The binder covers a surface made mostly of loops on the flagellar hook-length control protein FliK from Actinomycetes. Several aromatic side chains lie there among prolines, threonines and a few charged residues. The binder, a 75-residue miniprotein, meets this surface mainly with its strands, helped by a helix and loops.

The target sequence, which may be a single domain of FliK: MRRLVIITATAAVTASSGLLPAQADVTRTPAPARTGTAGPCPTASGVTVVVDYQELGGATEVRCAPGAQPSGLAALENAGFTVTGTQRWGKAFVCRINGKPTAATEPCIDTPPASAYWSYWHAPNGGSWTYSSLGAGSYVPPQGSWEGWSFSKNKTPTTNPPPRVTPVRP

The starting binder: QILSHGQKIMLRKILKAAIKKVKKQAKKNGLKYEKIDQEEFSADIYFSKGDKRYLVYLRVQSDGTVYFQFFVKKK

Structure prediction before any mutation:
Amino acid sequence: MRRLVIITATAAVTASSGLLPAQADVTRTPAPARTGTAGPCPTASGVTVVVDYQELGGATEVRCAPGAQPSGLAALENAGFTVTGTQRWGKAFVCRINGKPTAATEPCIDTPPASAYWSYWHAPNGGSWTYSSLGAGSYVPPQGSWEGWSFSKNKTPTTNPPPRVTPVRP
Amino acid sequence: QILSHGQKIMLRKILKAAIKKVKKQAKKNGLKYEKIDQEEFSADIYFSKGDKRYLVYLRVQSDGTVYFQFFVKKK
């Protein structure tokens, strides 16, 4: 099931006050140097990270970020993916994963357009993908859960694609 | 799923209302409006205050839900 944040036109009004201190602290993301392993985490200890390139091409990748992860961004990097942020927002906005999209189509200077960006998703093990309501630097994934990055290109509100991997450990 | 003509009209109205409310709330909190990058069902709205920059990241879904996120960074 897709993530629902029931905000019908009013939620944006309350968010500017409440977001500044809690969601703004991109420096709270630890940067431990960890090399993840290929494939889903073998146990509930760690966070499985899926990168589905969609129309960008290339095989969908599944890797494990072992142990507790302080954020979705940390899980993505600790699973072994190379992350490029934007010049304006740093890695608070995940602009490129493993070099995709290339600089020819996305220079990563400011926020990528809604027509071509890395959508961010969560799933419990054995559950369904839910579109994230938090940025990767702010969300803390539970151990045993799945994190998903799926490239969204020229999609409508009903066609944003979740990662094309069933989030179930073998 | 394919959006009907009427559903598209409704979602555009929801986005327009969300943008208006964000700008109003930002002004009440002393944020200076800088720019907006808008698509049919989404918007990125930029503000500043002092030495900080702010982004309001809005995405409207087919059920009328608005996903939103705030980012802040020192200039």

Every structure and outcome here reflects a computational view of the interface, and none comes from a laboratory measurement. Each round makes one change to the current lead, the best design so far, and is judged against it.

## Round 1: F70→L

Binder F70, on strand 4, rests against target A15. The binder with F70→L is predicted to be a much stronger hit than the starting design, and it becomes the current lead.

L70 touches target A12 instead, and the binder shifts. Binder Q1, F41 and Q61 pick up target T159, T158 and Y131 respectively, while binder S62 leaves P157 and Q69 leaves L134. A smaller, nonaromatic side chain may let the whole binder settle more comfortably.

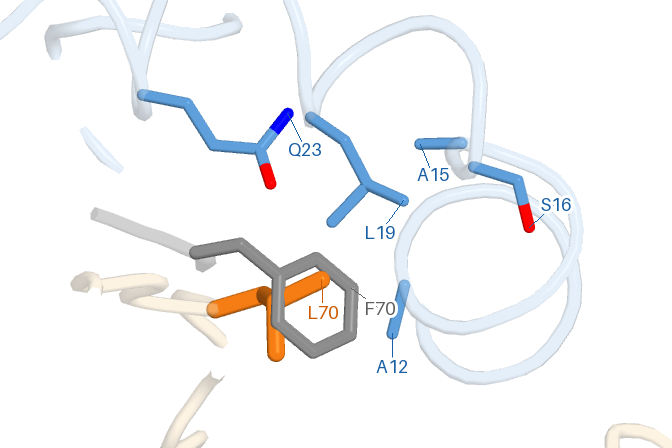
F70→L, with the old side chain in gray, the new one in orange, and target residues including A12, A15 and S16 in blue. Throughout, dashed lines are the polar contacts of just the one model drawn; the discussion ignores those that don't recur across predictions.

## Round 2: L70→Y

The same position, now a leucine against target A12, receives a tyrosine. In the L70→Y variant, the predicted interaction with the target is greatly weakened, so L70 stays.

The variant cannot be placed on the target with confidence. Both phenylalanine and tyrosine fare much worse than leucine, which suggests that an aromatic ring fits poorly here.

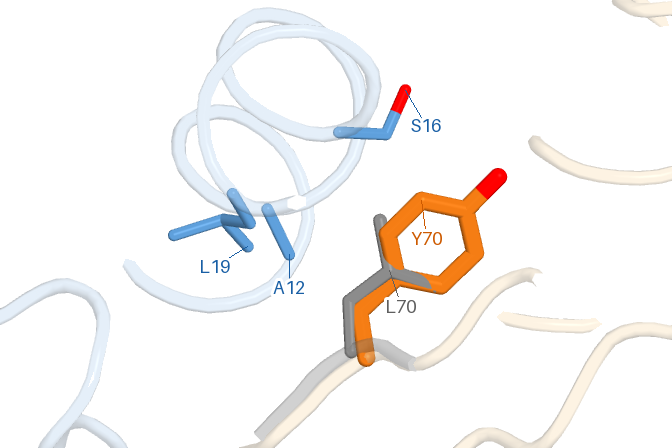
L70→Y beside target A12, S16 and L19.

## Round 3: K52→Y

Binder K52 sits on strand 3 and has no consistent contact with the target. The K52→Y change seems to hurt predicted binding badly, and it is dropped.

No reliable bound arrangement emerges. Since the lysine has no lasting contact to lose, the contacts do not explain this result.

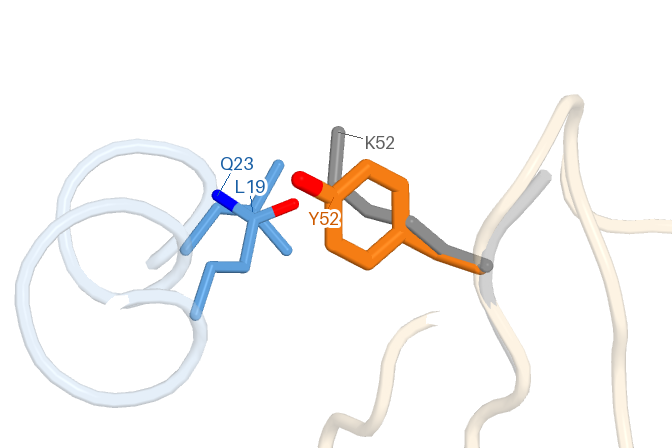
K52→Y overlaid on the earlier design's pose, near target L19 and Q23.

## Round 4: R53→D

Binder R53, on strand 3, lies against target W89, with its positive charge close to that of target R88. With R53→D in place, modelled binding is much stronger than for the current lead, and the change is carried forward.

D53 keeps the W89 contact as the binder repositions. Binder L11, L55 and Y57 gain target P157, F93 and Y117 respectively, while binder Q1, N29 and F41 lose T159, V13 and T158. Relief of repulsion from R88 is the likely benefit. No salt bridge to D53 appears, so the negative charge itself may not be essential.

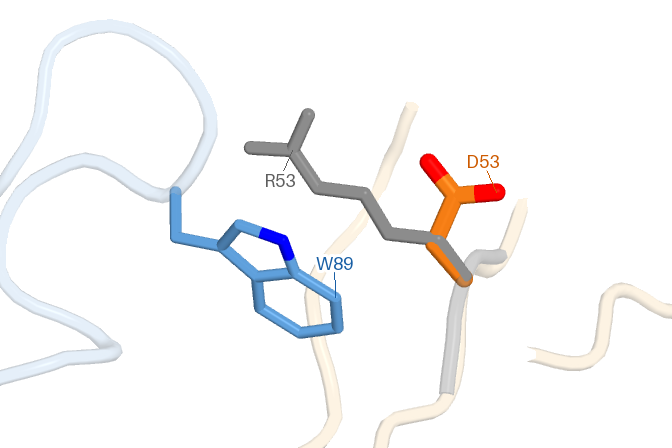
R53→D beside target W89, with the old binder overlaid on the new pose.

## Round 5: L55→W

Binder L55, on strand 3, nestles against target W89 and F93. The binder with L55→W is predicted to be a far weaker hit than the current lead, which keeps its leucine.

The variant has no dependable position on the target. Leucine offers a compact hydrophobic surface to the two rings, and the much larger tryptophan probably crowds them.

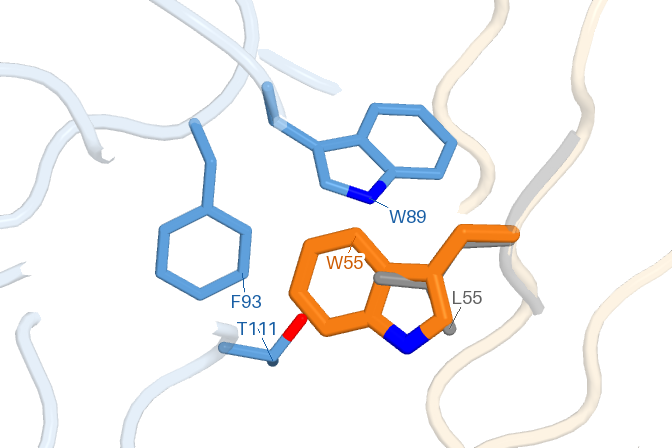
L55→W overlaid on the earlier design's pose, with target W89, F93 and T111.

## Round 6: K52→N

Binder K52, still without a regular partner on the target, becomes a small, neutral asparagine. In the K52→N variant, the computed interaction is preserved, and the current lead stands.

The binder shifts, but N52 finds no lasting contact either. The positive charge at this position appears dispensable.

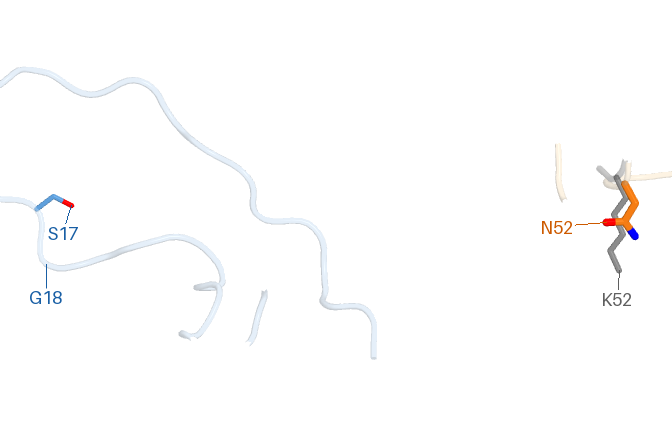
K52→N near target S17 and G18.

## Round 7: R59→F

Binder R59, on strand 3, leans on target A114 and Y117. The R59→F change seems to do considerable harm to predicted binding, so R59 stays.

F59 keeps both contacts and adds target Y131 and N160. Binder Y57 gains hydrogen bonds to the backbone of target P112 and P113, binder F71 reaches A92, and binder Q69 loses its packing against S132. These contacts do not account for the decline, although arginine's charge or flexibility may suit this partly polar area. Touching more of the target does not guarantee a better design.

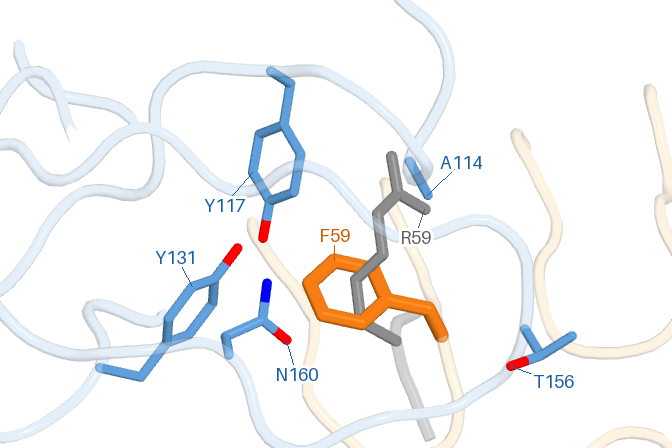
R59→F among target A114, Y117, Y131 and N160.

## Round 8: Q69→V

Binder Q69, on strand 4, lies along the target loop from S132 to G135 and hydrogen bonds to the S132 backbone. With Q69→V in place, binding is expected to be much weaker than for the current lead, and the change is set aside.

How this variant would sit on the target is uncertain. Valine is shorter and has no polar side-chain group, so it probably sacrifices both the reach along the loop and the hydrogen bond.

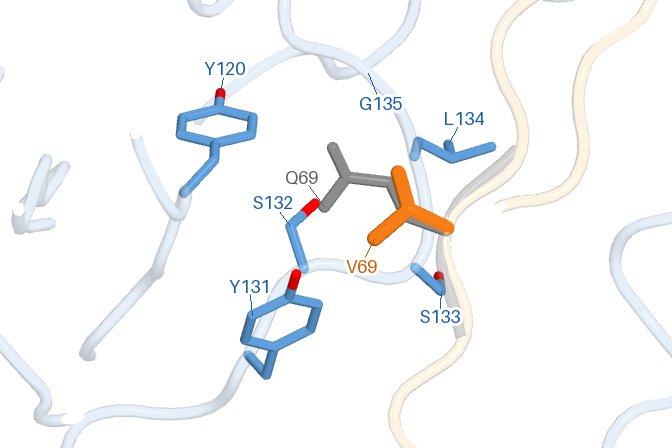
Q69→V overlaid on the earlier design's pose, with target Y120 and Y131 through G135.

## Round 9: A26→Y

Binder A26, in helix 1, makes no sustained contact with the target. The binder with A26→Y is computed to be a much weaker hit than the current lead, so the alanine remains.

No convincing complex is predicted, and no lost alanine contact explains why. A large ring might disturb the helix's packing or obstruct the target's approach.

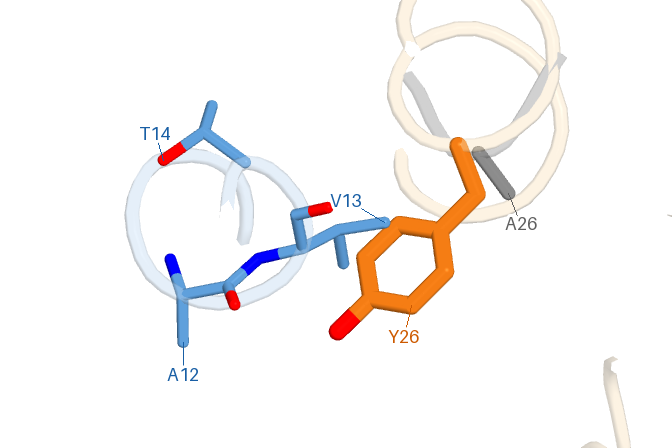
A26→Y overlaid on the earlier design's pose, near target A12, V13 and T14.

## Round 10: Y57→Q

Binder Y57, on strand 3, touches target F93, T111 and Y117. In the Y57→Q variant, the predicted interaction is strengthened, and this design becomes the current lead.

Q57 retains only the F93 contact, while binder Q69 trades packing against target S132 for Y131. A slimmer, more flexible side chain may let its neighbors fit better, though the contacts alone do not settle the reason.

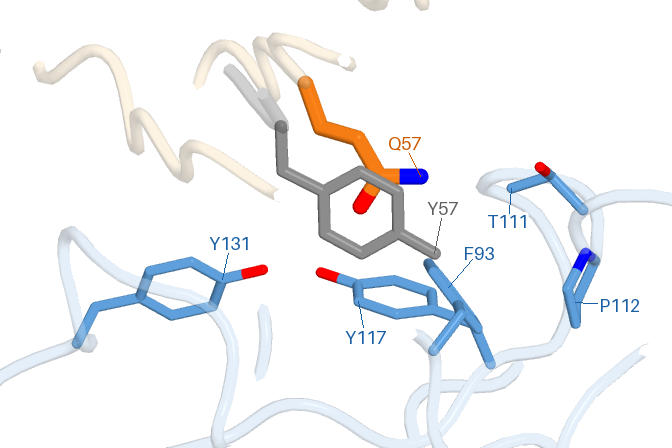
Y57→Q with target residues including F93, T111, Y117 and Y131.

## Round 11: V66→I

Binder V66, on strand 4, only grazes target V5. The V66→I change seems to make no real difference to predicted binding, and it is not kept.

The binder shifts, and both I66 and binder K21 meet target L4. Extra packing near the start of the target chain apparently adds little.

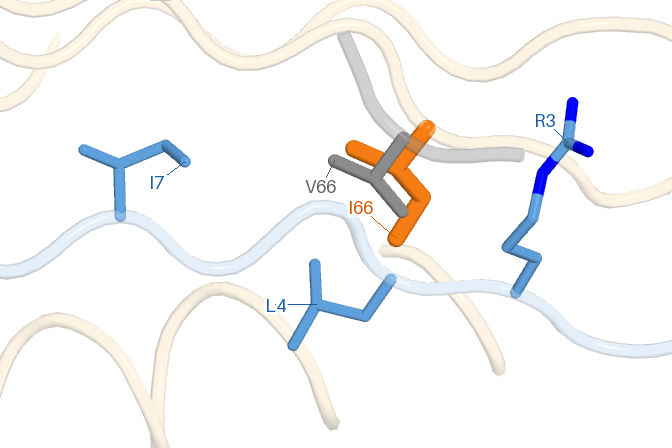
V66→I near target R3, L4 and I7.

## Round 12: F68→S

Binder F68, on strand 4, sits against target S133. With F68→S in place, modelled binding is about the same as for the current lead, which retains F68.

S68 touches target A9 instead. Losing a whole ring at no evident cost suggests that this side chain carries little of the interface.

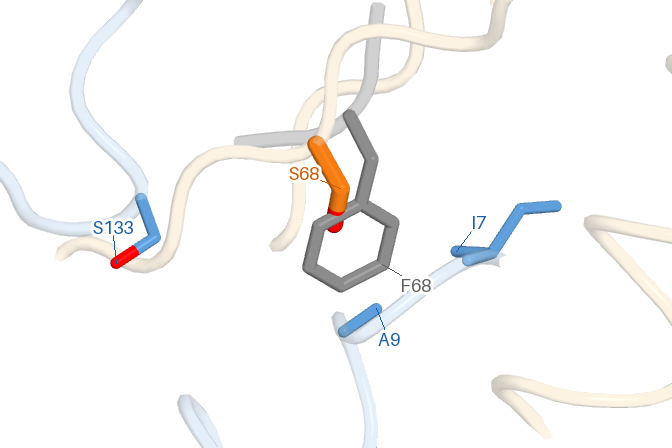
F68→S with target I7, A9 and S133.

## Round 13: K52→W

Binder K52, which still has no stable target contact, now becomes tryptophan. The binder with K52→W is predicted to be a hit comparable to the current lead, and K52 stays.

W52 also lacks a steady partner, though binder A18 gains target I7. Since tryptophan and asparagine are both tolerated, neither bulk nor lost charge readily explains the tyrosine result in round 3. That variant also carries R53 and Y57, so the surrounding sequence may matter.

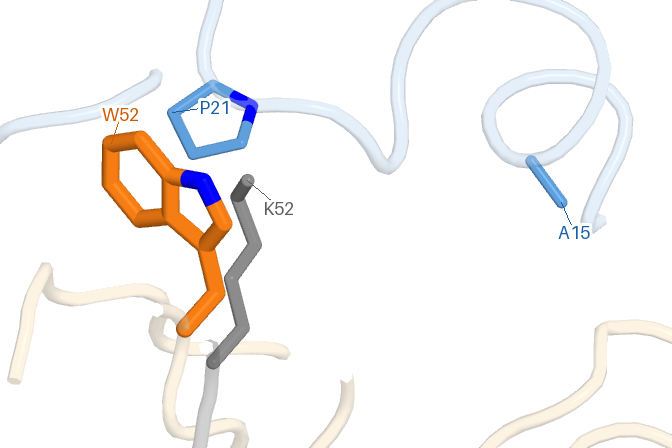
K52→W near target A15 and P21.

## Round 14: Y67→H

Binder Y67, on strand 4, contacts target W121, Y131 and N160. In the Y67→H variant, the computed interaction holds at about the same level, leaving the current lead unchanged.

The pose adjusts, and H67 keeps those partners while adding a hydrogen bond to N160. The bond may simply offset the smaller ring, or gain little because both groups must give up water to form it.

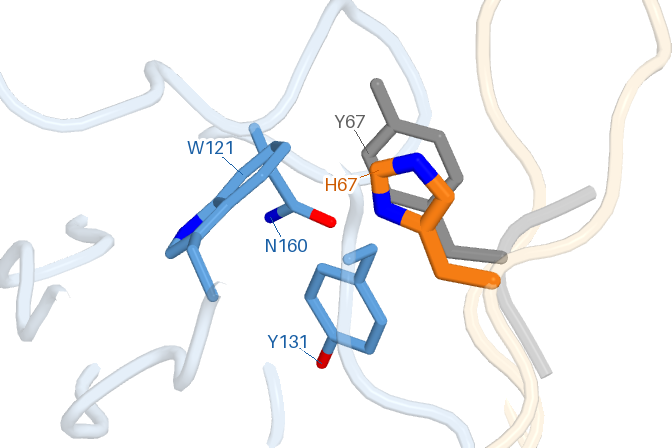
Y67→H with target W121, Y131 and N160.

## Round 15: L58→V

Binder L58, on strand 3, does not regularly touch the target. The L58→V change seems to do nothing appreciable to predicted binding, so L58 remains.

V58 makes no lasting contact either. Binder E39 gains a hydrogen bond to the backbone of target A114, while binder Y67, F68 and Q69 lose N160, S133 and G135 respectively. These indirect effects may roughly cancel.

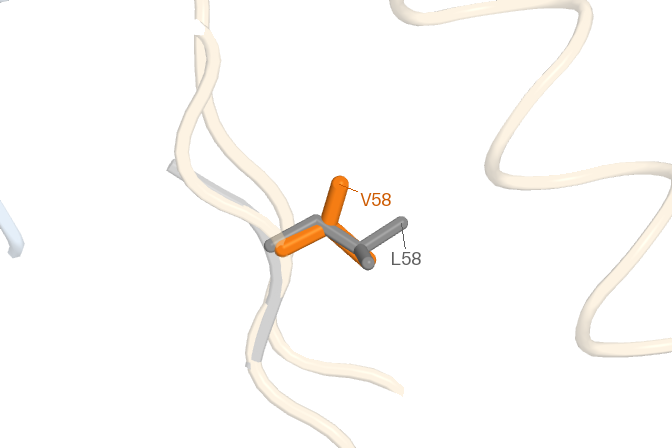
L58→V with the old binder overlaid on the new pose and no target residue close enough to draw.

## Round 16: F41→S

Binder F41, in a loop, rests on target P157. With F41→S in place, binding is expected to be about the same as for the current lead, and the change is not adopted.

S41 still touches P157, so this contact does not appear to need an aromatic ring.

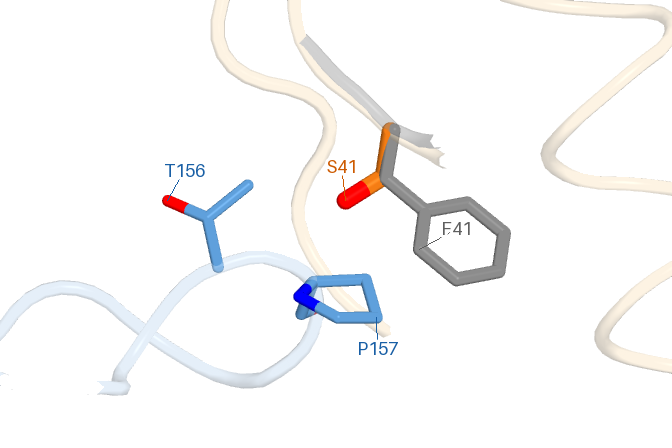
F41→S beside target T156 and P157, with the old binder overlaid on the new pose.

## What this target wants from a binder

The best design overall combines F70→L, R53→D and Y57→Q. It is predicted to bind far better than the start, and its interface is modelled with confidence.

Its sequence: QILSHGQKIMLRKILKAAIKKVKKQAKKNGLKYEKIDQEEFSADIYFSKGDKDYLVQLRVQSDGTVYFQLFVKKK

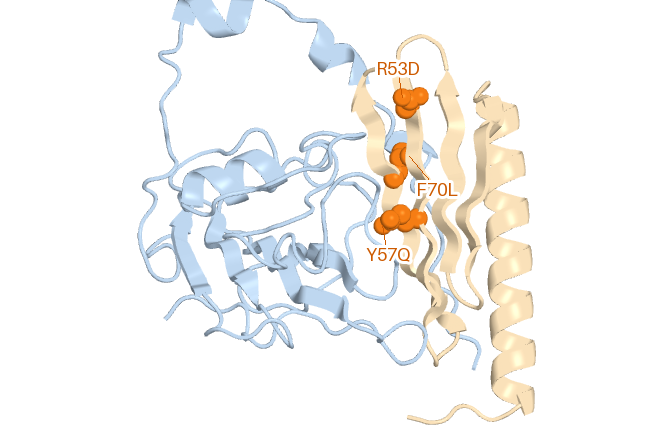
The final complex, with the target in pale blue, the binder in pale orange, and side chains that differ from the start as orange spheres.

The predictions favor an interface built on binder strands 3 and 4. Binder D53, L55, Q57, F71 and K73, joined by Y46 from strand 2, cover the target's W89 and F93 patch. Binder Q69 follows the target loop from Y131 to G135, and binder L70 forms backbone hydrogen bonds with S133 and G135. Binder Q61 and S62 hydrogen bond to target N160 and P157 respectively, though these two positions, like 46, 71 and 73, are untested.

On the binder, the favored side chains are leucine at 55 and 70, aspartate rather than arginine at 53, glutamine rather than tyrosine at 57, arginine at 59, and a glutamine at 69 that reaches the target backbone. Position 67 accepts tyrosine or histidine, 41 and 68 accept serine, and 58 and 66 tolerate conservative swaps, all without predicted gain. Position 52 tolerates asparagine and tryptophan, but tyrosine fares badly in the one setting tried.

The predictions argue against a positive charge at binder position 53 near target R88, a short nonpolar side chain at 69, and the aromatic rings tried at 26, 55, 59 and 70.